# Changes to a nanobody designed against a PqqD family protein

The target was a PqqD family protein from an uncultured Acetatifactor species.

Target sequence: MTYKKNNCMEATMLDEETLMLTDSEKETTFILNSMMLFIWNHCDEESFCKEPVEFIRKQFDTDDIEDAEIKNDVQDALTQLLDNEIILRMSNNI

Starting nanobody, numbered sequentially along the chain: QVQLVESGGGLVQPGGSLRLSCAASGSGYIVLAMGWYRQAPGEQRESVASMASDGTTYYADSVKGRFTISRDNAKNTVALQMNSLKPEDTAVYYCHALMRSKFFIALYWGQGTQVTVSS

Modelled complex:
């Protein structure tokens, strides 16, 4: 299962780790932290979506955090992105 | 998942009163602030009143003394009591909520409710 960025979102980098997204249709504004920004950037990559823990550990200092917690955080983040239509499910179901 | 539900708009004569209400819902979010903006035709949307979760309030100068914002934090509901209404208060009034999750801060908007003040 992969996702795609909703092209109704206008993106503005506030700094190197913080992204502002504005939904041009709903006028909703989101300020993504660095972890959410990383997930948003990689949500269209099957390798990330299948095995996110390795990618998160490469990008962030997570030595104190268990694999299960990282996996849960990624799943929670993807759910919030979907619920807000920031990302969309790919329509090619199997 | 997040919904803002507005009510209370309508038509009123100058000097009259209206009470707007808005409820915010969304599991996994903390409501940091709620409030009201308004937009008249051909104008930019402007802030009217807001209240943070700690009770800190803001009012636009044009409404100060006439409008009162209140919150029910247990229900994540905000209300705007609008007294001594003037024709220049005519606008679409939008509820807004500043909300935080583990991963982002977001500003959500209601659908808007029309307020018309005319004789």
């Amino acid at each position: 299962m992969t996702y795609k960025k909703n092209n109704c979102m206008e993106a503005t980098m506030l700094d190197e780790e913080t992204l502002m997204l504005t939904d041009s249709e709903k006028e909703t504004t989101f300020i993504l932290n660095s972890m959410m920004l990383f997930i948003w950037n990689h949500c269209d990559e099957e390798s990330f979506c299948k095995e996110p823990v390795e990618f998160i550990r490469k990008q962030f200092d997570t030595d104190d955090i268990e694999d299960a917690e990282i996996k849960n955080d990624v799943q929670d983040a993807l759910t919030q992105l979907l619920d807000n239509e920031i990302i969309l499910r790919m329509s090619n179901n199997i | 998942q997040v919904q803002l539900v507005e009510s209370g708009g309508g038509l009123v004569q100058p000097g009259g009163s209206l009470r707007l209400s808005c409820a915010a819902s969304g599991s996994g979010y903390i409501v940091l602030a709620m409030g009201w903006y308004r937009q008249a035709p051909g104008e930019q949307r402007e802030s009217v009143a807001s209240m943070a979760s700690d009770g800190t309030t803001y009012y636009a100068d044009s409404v100060k003394g006439r409008f009162t914002i209140s919150r029910d934090n247990a229900k994540n509901t905000v209300a705007l009591q609008m007294n001594s209404l003037k024709p220049e208060d005519t606008a679409v009034y939008y509820c807004h909520a500043l909300m935080r999750s583990k991963f982002f801060i977001a500003l959500y908007w209601g659908q808007g409710t029309q307020v018309t003040v005319s004789s």

All structures and binding outcomes described here came from computational prediction rather than measurement.

## F104Y

The first mutant added a hydroxyl to F104 in the binder's CDR3 loop, whose ring lay against target residues F30, L32, M36 and Q80. Predicted binding was far weaker than for the starting design, which remained the current lead. The mutant could not be placed reliably on the target. This patch is mostly hydrophobic, so the hydroxyl probably lacked room or a hydrogen-bonding partner.

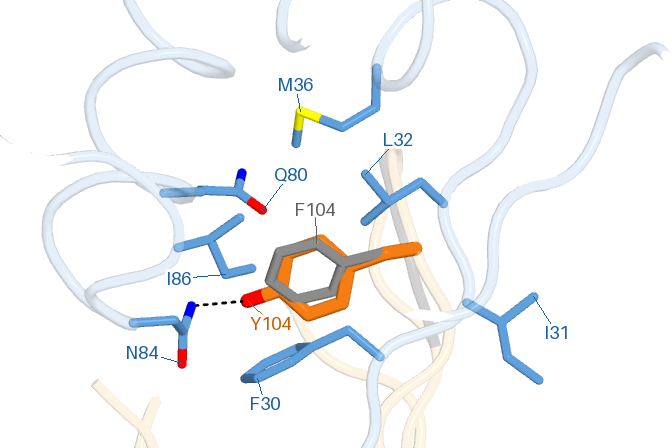
F104Y near target F30, L32, M36 and Q80, with the old side chain gray, the new one orange and the target's residues blue. Throughout, dashed lines are the polar contacts of just the one model drawn; only those that persist from model to model count as bonds in the text.

## S101P

Proline replaced the binder's S101, a CDR3 residue hydrogen-bonded to target Q80. The mutant scored far below the starting design, and its binding arrangement was uncertain. Proline has no hydroxyl or backbone NH and restricts the loop's shape, any of which might have mattered.

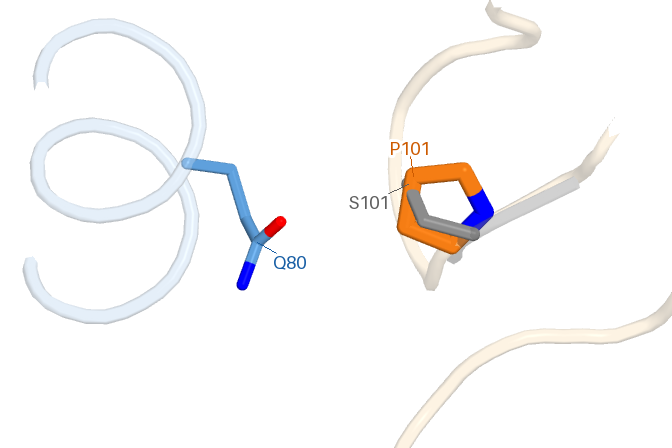
S101P beside target Q80.

## F103N/F104L/I105F

Three neighbouring CDR3 residues changed together. F103 had contacted target M36, D73, D76, A77 and Q80, and F104 had occupied the hydrophobic patch. The backbones of F103 and I105 had paired with those of target N33 and I31, respectively.

The modelled interaction got much weaker, leaving no trustworthy complex. Trading the broad F103 ring for a small polar amide was a plausible cause, although the three effects could not be separated.

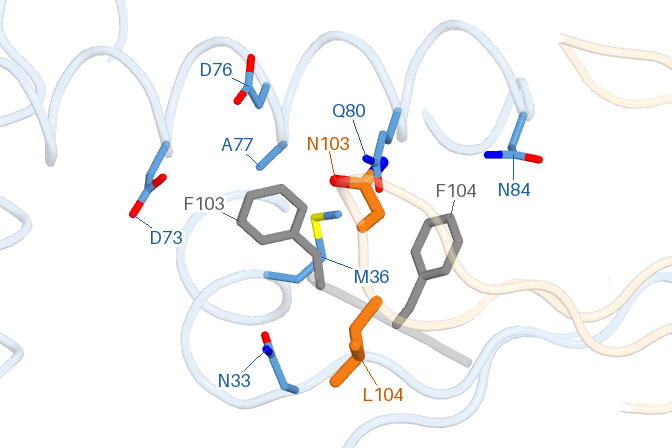
F103N and F104L laid onto the earlier design's pose, near target N33, M36, A77 and Q80.

## A33E

In CDR1, the binder's A33 had no persistent contact with the target and became glutamate. This mutant scored above the starting design and became the current lead, so A33E was carried forward. E33 made no lasting contact either, and the contacts did not explain the gain.

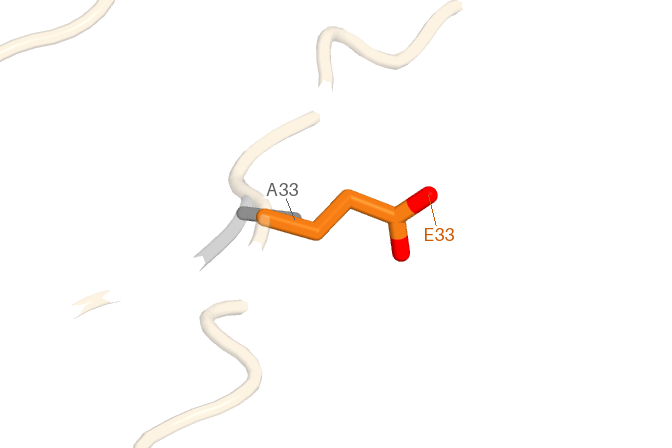
A33E, with no target residue close enough to be drawn.

## S101D/L107Y/Y108G

Before these CDR3 changes, S101 bonded to target Q80, L107 paired its backbone with target T29, and Y108 touched target F30 and N84, hydrogen-bonding to the latter. The combination was predicted to weaken binding greatly relative to the current lead. No dependable placement emerged. Glycine removes the ring and loosens the backbone, which may have hurt, but so may the new charge at 101 or the bulk at 107.

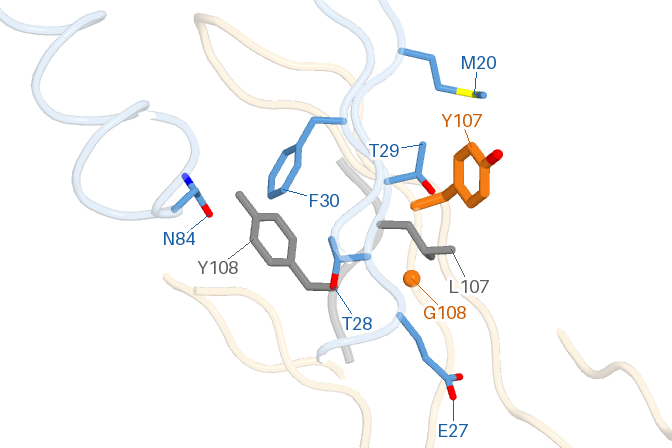
L107Y and Y108G near target T28, T29, F30 and N84.

## F104S

Serine took the place of the binder's F104, the ring resting on target F30, L32, M36 and Q80. By the score, the mutant was far inferior to the current lead, and its position on the target was unresolved. A small polar side chain would probably leave the hydrophobic patch uncovered.

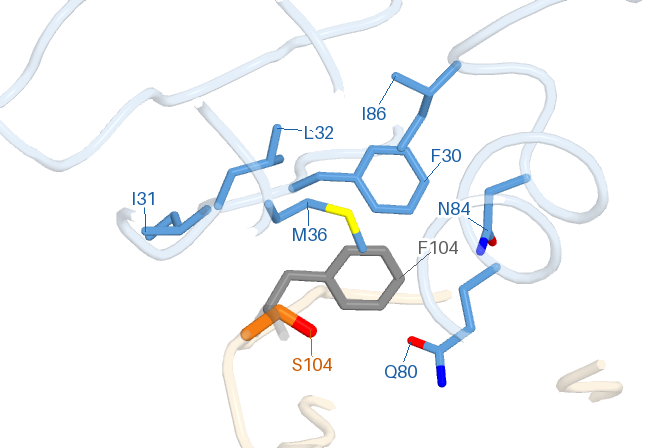
F104S laid onto the earlier design's pose, near target F30, L32, M36 and Q80.

## F103E/F104Y/L107F

This mutant altered the binder's F103, which lay along the target helix bearing D73 and D76; F104, in the hydrophobic patch; and L107, the backbone partner of target T29. Predicted binding was much weaker, with no credible bound structure. E103 may have been repelled by the two aspartates, though F104Y had already been damaging alone and could have been enough.

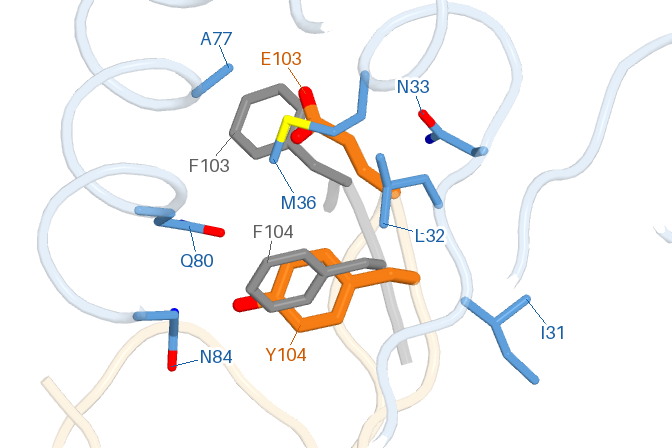
F103E and F104Y laid onto the earlier design's pose, near target L32, N33, M36 and A77.

## S101A/A106K/Y108S

In the current lead, S101 bonded to target Q80, A106 touched target F30, and Y108 met target F30 and N84. With all three changed, the mutant scored far below that lead.

K106 reached target T28 and F30 and hydrogen-bonded to N84, but A101 only grazed target Q80, and S108 hardly reached target E27 and T28. Binder K102 and F103 lost their hydrogen bonds to target N33, as did binder W109 to the backbone of target E27. The lysine's new contacts apparently could not offset losses spread along the loop.

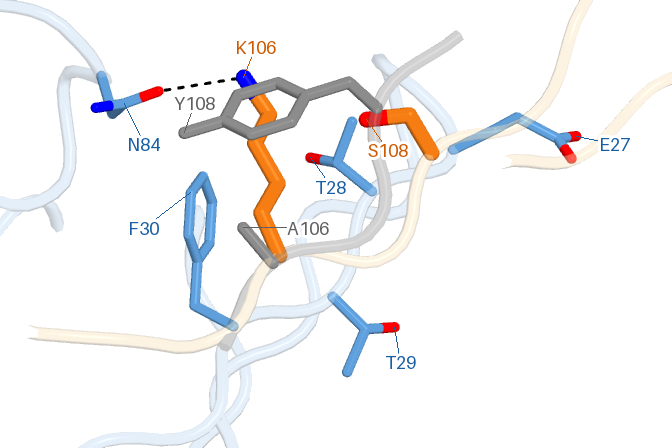
A106K and Y108S near target E27, T28, F30 and N84.

## I105P

The binder's I105, whose main chain hydrogen-bonded to that of target I31, became proline. The modelled interaction got far weaker, and the nanobody had no well-defined placement. Target I31 lies in a strand, and proline, lacking a backbone NH, probably disrupted the loop's pairing with it.

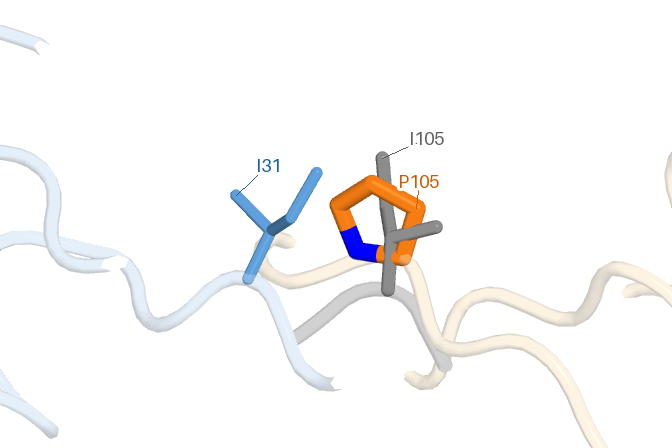
I105P laid onto the earlier design's pose, beside target I31.

## F104V

Valine was next at binder position 104, where phenylalanine contacted target F30, L32, M36 and Q80. The change was predicted to weaken binding sharply and gave no reliable complex. Hydrophobicity alone seemed insufficient: valine is short and branches close to the backbone, so it likely could not reach across the patch.

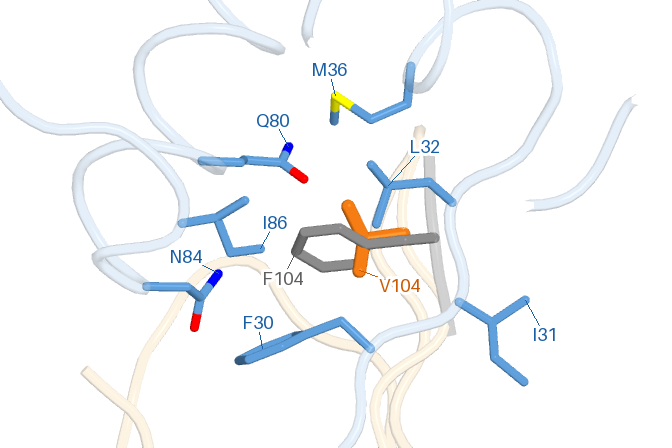
F104V near target F30, L32, M36 and Q80.

## K102H/F104L/Y108S

The binder's K102 had formed a salt bridge with target D73 and a backbone hydrogen bond to target N33. It changed along with F104 and Y108, the two rings touching target F30. Predicted binding was weaker than for the current lead.

H102 only brushed target D73 and Q80. L104 touched target L32, M36 and I86 but missed F30, and S108 bonded to target T28. Elsewhere, binder I105 gained contact with target I31, and W109 now bonded to target E27 backbone to backbone. The salt bridge from binder R45 to E27 disappeared, as did the bond from F103 to target N33. Lost salt bridges and reduced cover of F30 may both have contributed.

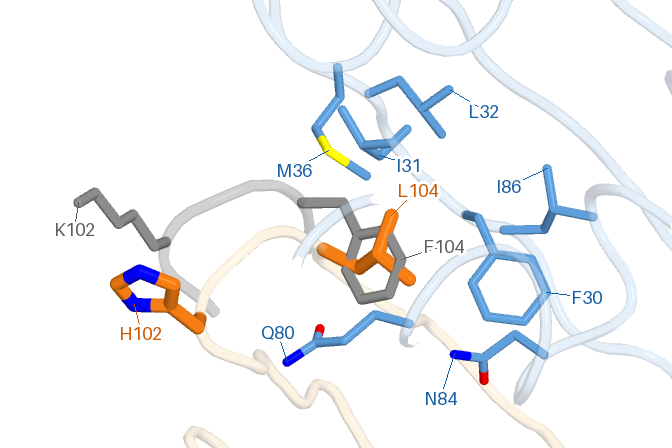
F104L and K102H, with target F30, L32, M36, Q80 and I86.

## T56N/S101T/F104M

The binder's T56, in CDR2, had no stable target contact, while S101 bonded to target Q80 and F104 lay against target F30, L32, M36 and Q80. With these three changed, the modelled interaction got much stronger. The mutant became the current lead, carrying all three changes forward alongside A33E.

T101 kept the hydrogen bond and also nestled against Q80, plausibly through its extra methyl group. M104 retained F30, L32 and M36, perhaps because a long, flexible side chain could mould itself to them. Binder F103 gained target M35 and lost Q80, while N56 made no lasting contact. No single change could be given the credit.

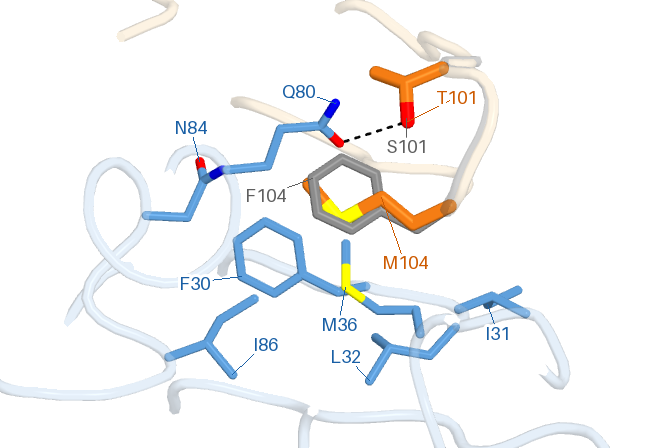
F104M and S101T near target F30, L32, M36 and Q80.

## I30T/D54S/N56T

These changes affected the binder's I30 in CDR1 and D54 and N56 in CDR2, none of which consistently touched the target. The mutant scored about level with the current lead, which was kept. The new residues formed no persistent contacts either. Because position 56 had reverted, the previous gain probably came from CDR3, although offsetting effects here remained possible.

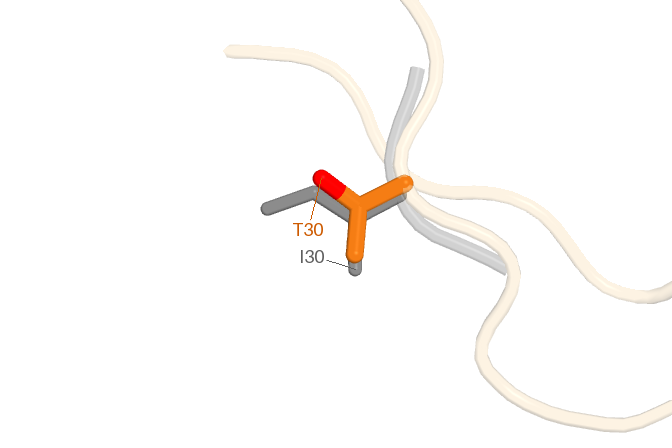
I30T, with no target residue near enough to be drawn.

## M104I

Isoleucine replaced the binder's M104, which spanned target F30, L32 and M36. The mutant was inferior by the score, so methionine stayed. I104 kept L32 and M36 but lost F30. As with valine, a shorter, branched side chain seemed less able to cover the whole patch.

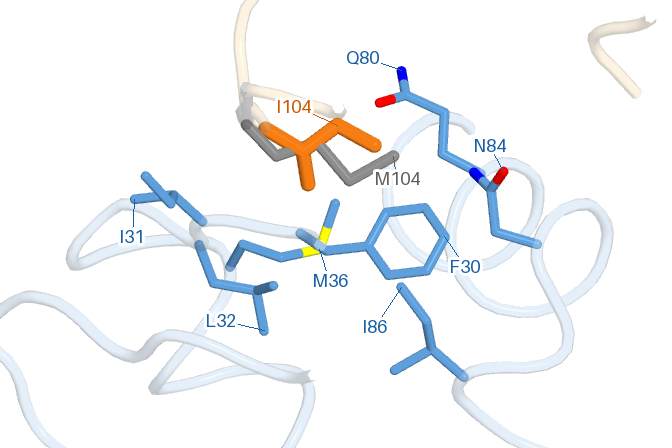
M104I near target F30, L32 and M36.

## I105N

The binder's I105, the backbone partner of target I31, was changed to asparagine. Predicted binding was weaker than for the current lead. The backbone hydrogen bond survived, so the contacts did not account for the drop. One possibility is that isoleucine favors an extended strand more than asparagine or proline does.

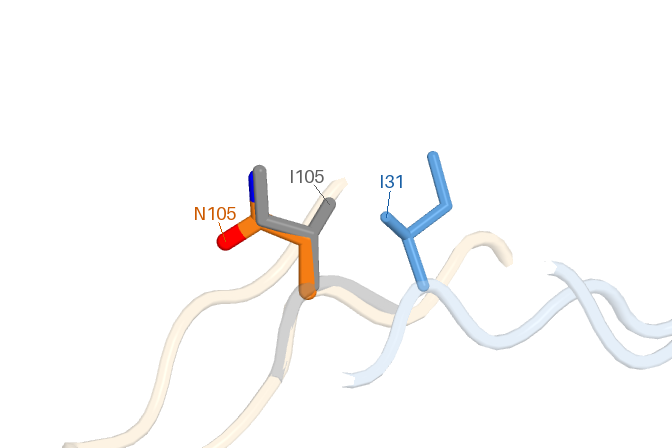
I105N beside target I31.

## F103T

Threonine replaced the binder's F103, which touched target M35, M36, D73, D76 and A77 and paired its backbone with target N33. This mutant scored far below the current lead and could not be positioned with confidence. Threonine was probably too small to span that surface, consistent with the poor predictions for mutants containing F103N or F103E.

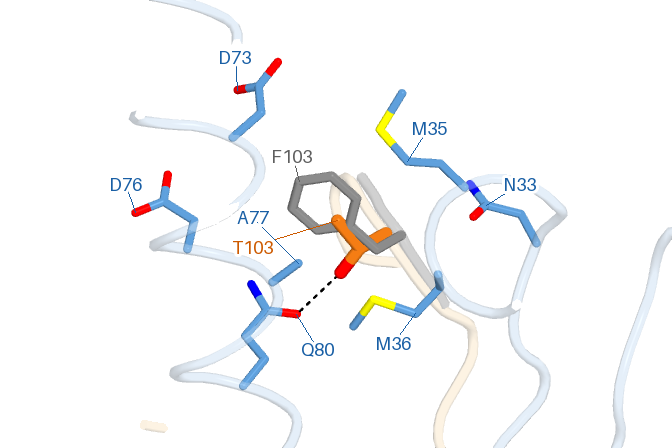
F103T near target N33, M35, M36, D73, D76 and A77.

## The resulting design

The best design overall was A33E/T56N/S101T/F104M. Its predicted binding was far stronger than that of the starting nanobody, and its interface was modelled with moderate confidence.

Final sequence: QVQLVESGGGLVQPGGSLRLSCAASGSGYIVLEMGWYRQAPGEQRESVASMASDGNTYYADSVKGRFTISRDNAKNTVALQMNSLKPEDTAVYYCHALMRTKFMIALYWGQGTQVTVSS

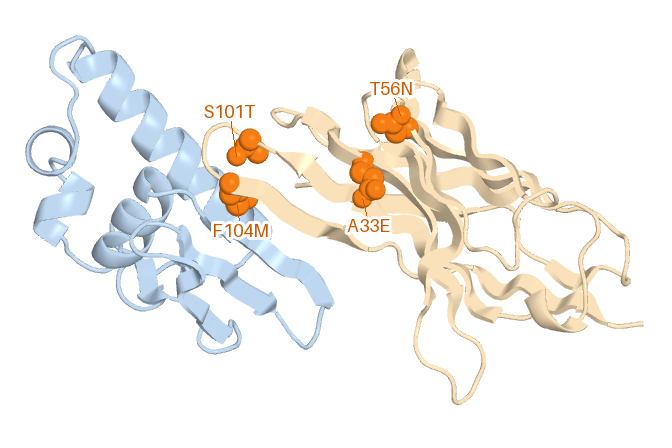
The whole final complex, with the target pale blue, the binder pale orange and the side chains that differ from the start as orange spheres.

## What the predictions favored

The predictions favored a CDR3 running alongside the target's strand, with the backbones of binder F103, I105 and L107 bonded to target N33, I31 and T29. Position 103 did best with a large aromatic ring against the target's helices. Position 104 suited a nonpolar side chain reaching target F30, L32 and M36 together: phenylalanine or, in the best design, methionine.

Around this core, the best design had a small hydroxyl-bearing residue at 101 for target Q80, and positive charges at K102 and framework R45 for target D73 and E27. Binder A106 and Y108 covered target F30, Y108 bonded to target N84, and framework W109 held target E27, though none of these three was changed alone. Glutamate at binder position 33 also helped, for no evident reason.

The predictions argued against proline at binder positions 101 or 105, asparagine at 105, small or polar residues at 103, and short, branched or hydroxyl-bearing side chains at 104. Every mutant that gave up the Y108 ring also scored lower, though always alongside other changes.